# Fitting a helical minibinder to a Mucor lipase

This site on triacylglycerol lipase from Mucor presents a long stretch of aromatic and aliphatic side chains, bordered by polar and charged ones. A binder has to cover that uneven, oily surface while leaving the polar groups with either water or a bonding partner. Here the candidate is a 65-residue minibinder with two helices joined by a loop.

Target sequence: MMPAFFESHNCPICLSPNETASHLLFDCPSKEKVWQGVIFDFLWPTTSITDIKEALLSLDFSDIWYSQVKGIHPYRILLITLSQIWVAHMRFVFDDTILVPEAILVHIHSTVRQTVDEDQIHSLL

Starting binder sequence: LLSLKVRNMNKKNRKKLMKISNELLAHLGEPSSWEDIKRLLEDLLEGADRFIKVFRELKEKELAQ

Modelled complex:
């Protein structure tokens, strides 16, 4: 029996051992669902979560250039997604708010739209 | 099991972790130039790793009491 295995080292959501930034942001099953939704809705259809992780870890986005939404670079979509995942994770950890991937995707869509609208306003000024 | 959540931590330690999270969110919520985008993404990854490490340290100290 390894009761200590479920201590401060584990993901608080899926209990995967040895929580890491990679697991927190990408590999946790609920976060994978968010990323798959983002890929489907916003990016190249054949983009994988591994492609996104490698780009972020290497800080080299030469292979992630396509956005289905005009007026926003994929970098912004990735940053918005990471921000929304972080917020949702913290709401679970601090407030016990259940992490719902579909709700996170709704917020990502809203934020992407807002970002595009704000950039258009600034370009007219 | 509940030890994996910040809610069950003492007030001082919850506040420290919340400050780390809020500082990271402030970075991500600001409009940024293209020259800063890679820096902001690097800061997010480092900030998440830092949050996890600090949470681990504080929780282990509380459990040892």
């Amino acid at each position: 029996m390894m009761p200590a295995f479920f201590e401060s080292h584990n993901c608080p959501i899926c209990l995967s051992p040895n929580e890491t930034a990679s697991h927190l942001l990408f590999d946790c099953p609920s976060k994978e669902k968010v990323w798959q939704g983002v890929i489907f809705d916003f990016l190249w259809p054949t983009t994988s979560i591994t492609d996104i992780k490698e780009a972020l870890l290497s800080l080299d986005f030469s292979d992630i250039w396509y956005s289905q939404v005009k007026g926003i670079h994929p970098y912004r979509i990735l940053l918005i997604t990471l921000s929304q995942i972080w917020v949702a994770h913290m709401r679970f950890v601090f407030d016990d708010t259940i992490l719902v991937p579909e709700a996170i995707l709704v917020h990502i869509h809203s934020t992407v739209r807002q970002t595009v609208d704000e950039d258009q306003i600034h370009s007219l000024l | 099991l509940l030890s994996l959540k910040v809610r069950n931590m003492n007030k001082k330690n919850r506040k420290k972790l919340m400050k780390i999270s809020n500082e990271l969110l402030a970075h991500l919520g600001e409009p940024s130039s293209w020259e800063d985008i890679k820096r902001l993404l690097e800061d997010l990854l480092e900030g998440a790793d830092r949050f996890i490490k600090v949470f681990r340290e504080l929780k282990e100290k509380e459990l040892a009491q």

All structures and effects on binding below are a prediction model's plausible estimates, and none has been measured. Each mutant is made from the current lead and compared with it, beginning with the starting binder.

## The amino terminus and the helix faces

Swapping binder Leu4 to Met leaves predicted binding about the same. Leucine lies against target Glu7, Ser8, Asn10 and Pro12, whereas methionine keeps only Asn10 and Pro12. The lost contacts appear to matter little, and the lead keeps Leu4.

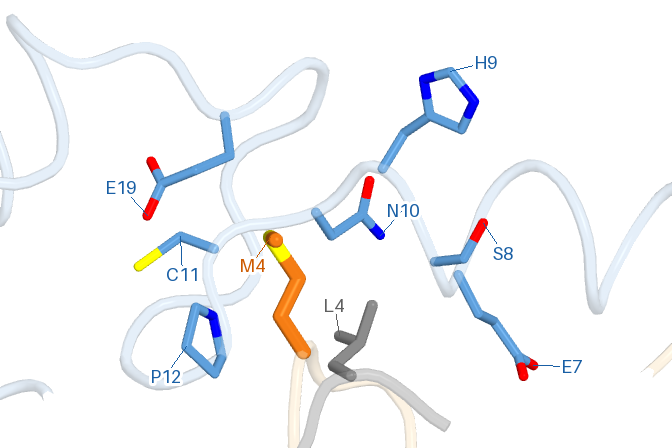
Binder Leu4 to Met, with the old side chain gray, the new one orange, and target residues including Glu7, Ser8, Asn10 and Pro12 blue. Only one of the repeated predictions is pictured each time, with dashes for its possible hydrogen bonds; the text goes by what most predictions agree on, which may be fewer bonds.

With binder Leu1 to Ile, Leu45 to Lys and Phe51 to Ser, the mutant is less likely to bind, by the model. It cannot be placed reliably on the target. In the lead, Leu1 only grazes target Leu15, but Leu45 meets target Leu57 and Phe51 covers target Trp86, Met90 and Phe94. Putting polar groups at these last two positions probably costs hydrophobic packing, though neither swap is tested alone.

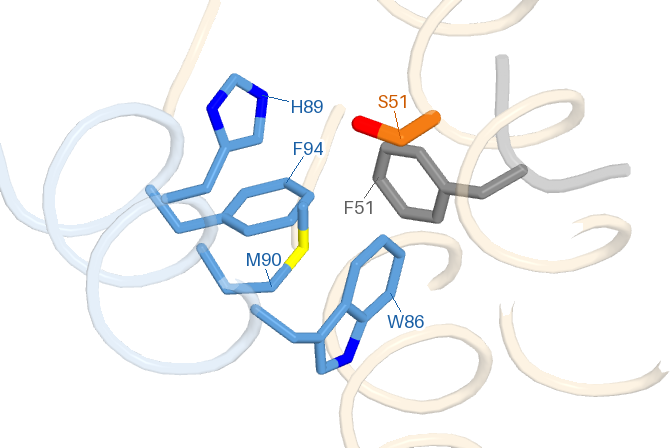
Binder Phe51 to Ser beside target Trp86, His89, Met90 and Phe94.

Binder Ser3 to Asn makes no appreciable difference to predicted binding and is not kept. Serine brushes target Glu7, while asparagine finds no lasting partner. Binder Ser21 also loses its packing against target Trp86, as does binder Leu41 against target Phe61, without evident cost.

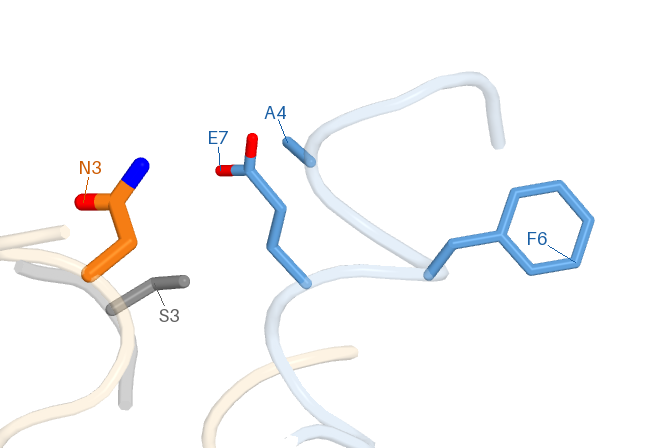
Binder Ser3 to Asn near target Ala4, Phe6 and Glu7.

When binder Leu24 goes to Met, predicted binding holds level. Both side chains rest on target Trp86, suggesting that either nonpolar chain can cover this part of the ring. Leu24 stays.

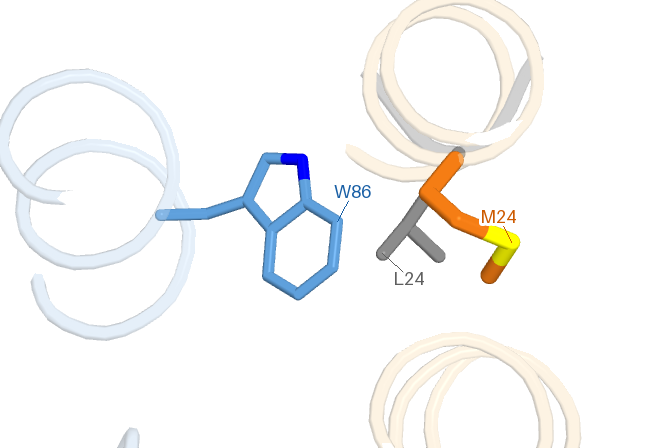
Binder Leu24 to Met beside target Trp86.

Binder Ile52 to Asn, Phe55 to Tyr and Arg56 to Glu together weaken predicted binding and leave the pose uncertain. The lead's Ile52 fits against target Glu19, Thr20 and Leu24, and its Phe55 skims target Ser8. Its Arg56 lies along target His9 and hydrogen-bonds to the backbone of target Glu19. Glutamate cannot donate that bond and asparagine offers less nonpolar surface, so either could contribute.

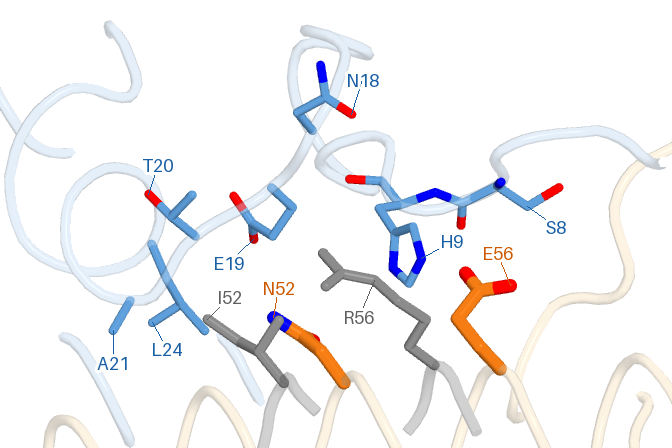
Binder Arg56 to Glu and Ile52 to Asn near target His9, Glu19, Thr20 and Leu24.

For binder Leu4 to Phe, Arg7 to Met and Phe51 to Ala, predicted binding is weaker, with no dependable placement. Methionine cannot reproduce Arg7's salt bridge to target Asp96, and alanine lacks the ring that covers target Trp86, Met90 and Phe94. Phenylalanine may also fit poorly near target Pro12. Both mutants lacking Phe51 fare worse, which hints at its value without isolating it.

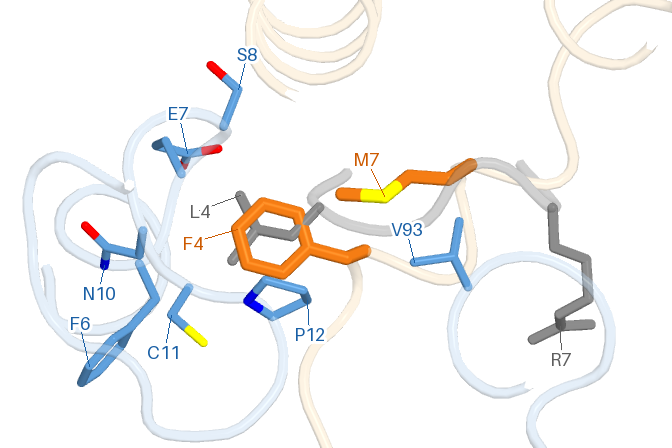
Binder Leu4 to Phe and Arg7 to Met near target Glu7, Ser8, Pro12 and Val93.

The mutant carrying binder Leu17 to Lys, Met18 to Val and Phe55 to Leu is far less likely to bind, by the model. In the lead, Met18 presses on target Phe94, Leu17 just reaches that ring, and Phe55 is at the fringe of target Ser8. A shorter side chain next to a new charge may spoil the cover over Phe94, but without a trustworthy pose the size of the loss is unexplained.

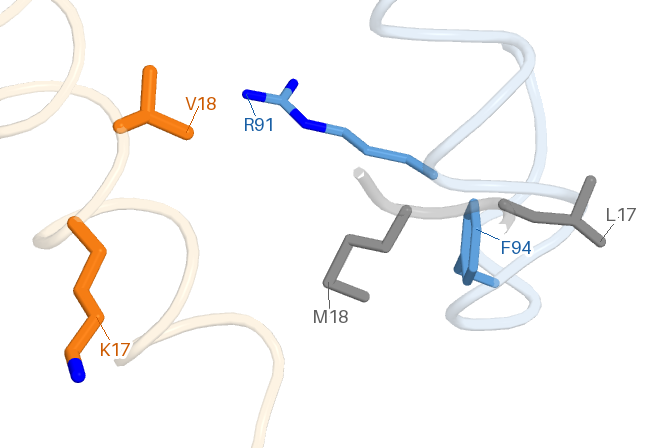
Binder Met18 to Val and Leu17 to Lys, overlaid on the lead's pose beside target Arg91 and Phe94.

Changing binder Ala48 to His gives weaker predicted binding. Alanine tucks against target Ala21 and Trp86, while the mutant has no well-defined pose. The space probably accepts a methyl group more readily than a bulky, polar ring. The starting binder remains the current lead.

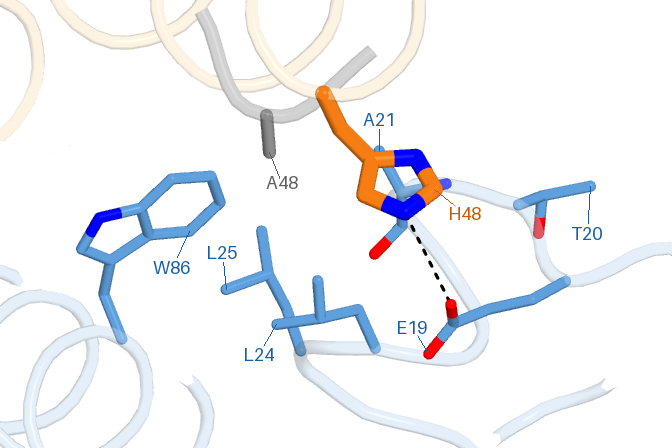
Binder Ala48 to His among target Ala21, Leu24, Leu25 and Trp86.

## The connecting loop and the patches at target Tyr75 and Val93

Changing binder Ile37 to Ala gives far stronger predicted binding, and this mutant becomes the current lead. Both residues touch target Tyr75, but the surroundings differ. Binder Pro31 now meets target Tyr75, Arg76 and Leu79, binder Trp34 reaches target Phe61, and binder Lys38 hydrogen-bonds to the backbone of target Leu59. Removing bulk plausibly lets the loop and the start of the second helix settle closer.

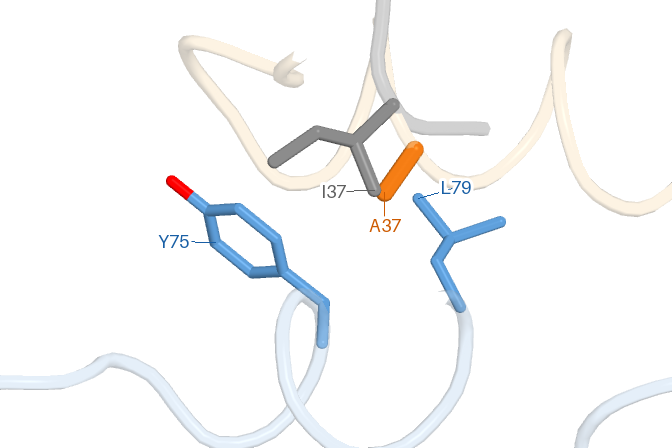
Binder Ile37 to Ala beside target Tyr75 and Leu79.

Binder Val6 to Trp, Trp34 to Val and Ala37 to Leu make predicted binding far weaker. Position 6 trades a backbone hydrogen bond with target Val93, and packing against Val93 and Phe94, for contact with target Pro12. Val34 keeps target Tyr75 but loses Phe61 and Pro74. Leu37 touches more of the target than alanine does, adding Phe61 and Leu79, yet it may prop the helix away, as isoleucine seems to. Any of these swaps could share the blame.

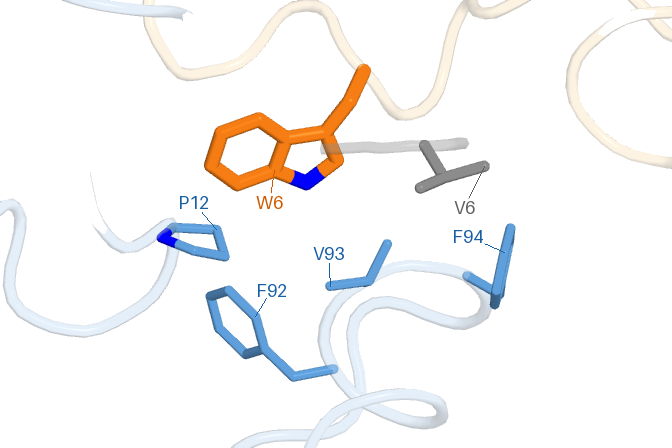
Binder Val6 to Trp near target Pro12, Phe92, Val93 and Phe94.

After binder Leu25 to Tyr, Pro31 to Lys and Lys38 to Leu, the model finds the design much less likely to bind. Tyr25 retains target Val87 but leaves Trp86, and Lys31 holds none of proline's contacts. Leu38 still touches target Leu59, but loses the hydrogen bond to its backbone and the contact with target Phe61. Each position gives something up, so the damage may be cumulative.

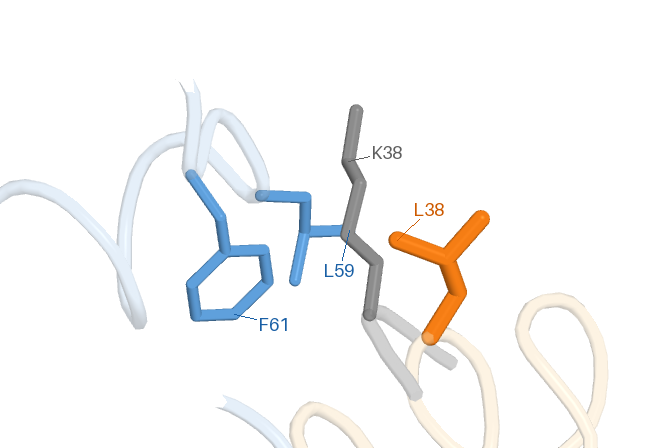
Binder Lys38 to Leu beside target Leu59 and Phe61.

Combining binder Arg7 to Lys, Pro31 to Ala and Trp34 to Ile weakens predicted binding, and the lead is unchanged. Lysine preserves the salt bridge to target Asp96 and the backbone bond to target Val93. Ala31, however, hardly reaches target Tyr75, Arg76 and Leu79, and Ile34 retains only target Tyr75. Thinner packing around the loop seems the likelier cause.

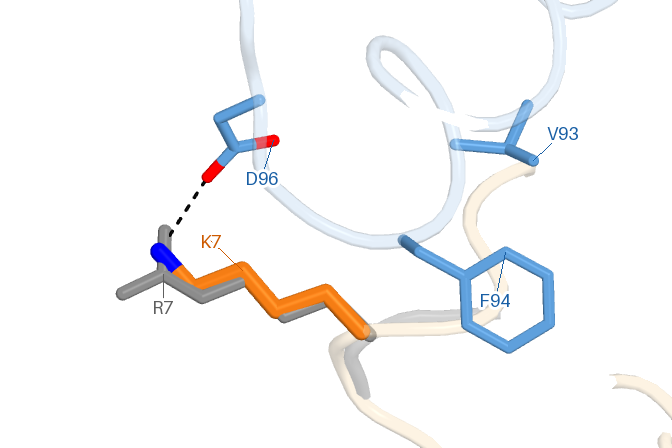
Binder Arg7 to Lys near target Val93, Phe94 and Asp96.

With binder Asn10 to Val, Trp34 to Ile and Leu41 to Val, predicted binding is stronger, and all three swaps pass into the current lead. Val10 covers target Val93 and Phe94, where asparagine has no stable contact. Ile34 touches target Phe61 and Tyr75. The smaller Val41 keeps target Leu56, Phe61 and Leu79 and adds Leu59 and Leu82. At the amino terminus, binder Leu2 takes over target Pro12 and Phe92 from binder Leu4 and Lys5. A better nonpolar fit is a reasonable reading, but no single swap earns the credit, and Ile34 also appears in the preceding mutant.

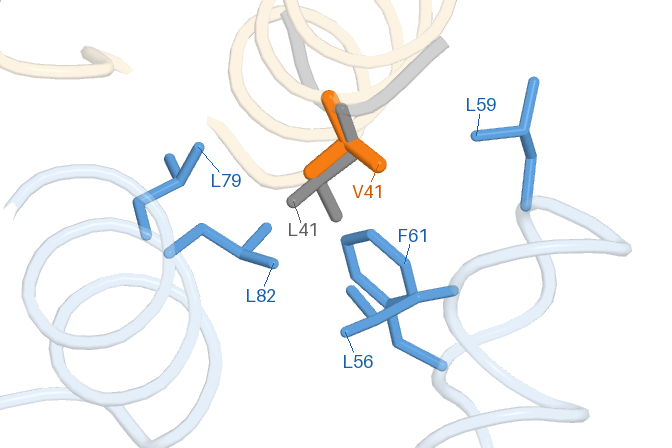
Binder Leu41 to Val among target Leu56, Leu59, Phe61, Leu79 and Leu82.

## The second helix and the chain ends

Binder Leu45 to Tyr makes the design less likely to bind, by the model, and is not kept. Tyrosine retains target Leu57 and adds target Ala21 and Leu25. Meanwhile, binder Val41 loses target Phe61 and binder Phe51 loses target Phe94. The larger ring may gain its contacts by disturbing how the helix sits.

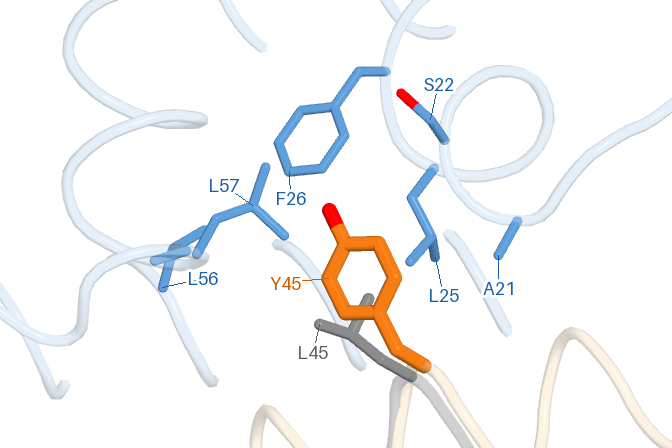
Binder Leu45 to Tyr near target Ala21, Leu25 and Leu57.

Binder Leu1 to Met, Val10 to Ile and Phe55 to Tyr leave predicted binding roughly unchanged, so the lead stands. Ile10 still covers target Val93 and Phe94, Tyr55 still meets Val93, and position 1 shifts its faint contact from target Phe92 to Pro12. Binder Leu2 loses its packing, perhaps offset by binder Glu60 hydrogen-bonding to target His9 and binder Leu63 reaching target Ala4.

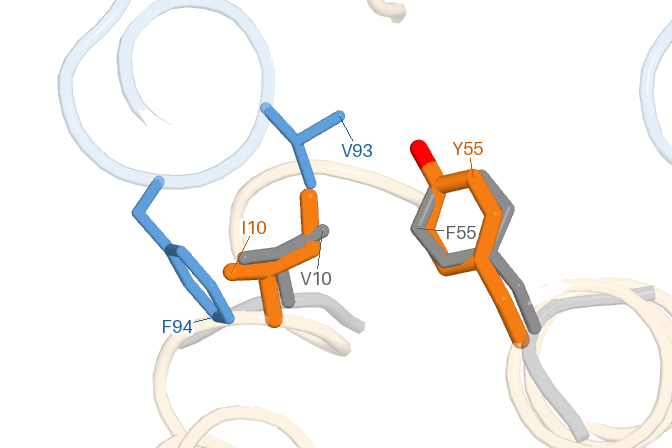
Binder Val10 to Ile and Phe55 to Tyr beside target Val93 and Phe94.

On its own, binder Leu1 to Met yields a mutant about as likely to bind, by the model, and is not adopted. Either residue only grazes the target around Phe92. Binder Phe51 loses target Phe94 here too, so that loss alone probably does not explain the Tyr45 result.

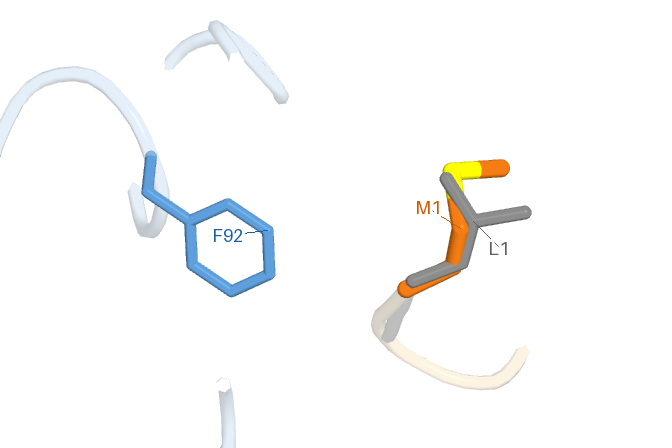
Binder Leu1 to Met near target Phe92.

## The whole interface

The best design in the series carries Asn10 to Val, Trp34 to Ile, Ile37 to Ala and Leu41 to Val. Its predicted binding is far stronger than the starting binder's, and its interface is modelled with confidence.

Final binder sequence: LLSLKVRNMVKKNRKKLMKISNELLAHLGEPSSIEDAKRLVEDLLEGADRFIKVFRELKEKELAQ

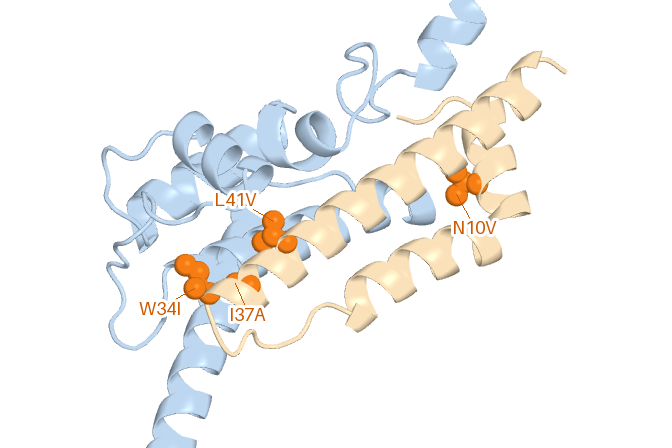
The final complex, with the target pale blue, the binder pale orange, and side chains that differ from the start as orange spheres.

The predictions favor a nonpolar face with carefully sized side chains. The clearest evidence comes from single swaps in the binder: alanine is preferred to isoleucine at 37, alanine to histidine at 48, and leucine to tyrosine at 45.

Combined swaps give more tentative support to binder Pro31, Lys38 and Val41 over target Leu59, Phe61, Tyr75 and Leu79. They also favor hydrophobic residues at binder positions 10, 17, 18, 25 and 51, covering the target surface from Trp86 to Phe94. Near target Glu19, they support binder Ile52 for packing and Arg56 as a hydrogen-bond donor.

Binder positions 1, 3, 4 and 24 tolerate the conservative swaps tried. The predictions argue against bulk at 37 and 48, against polar or charged replacements on the hydrophobic face, and against judging a larger side chain by its added contacts alone.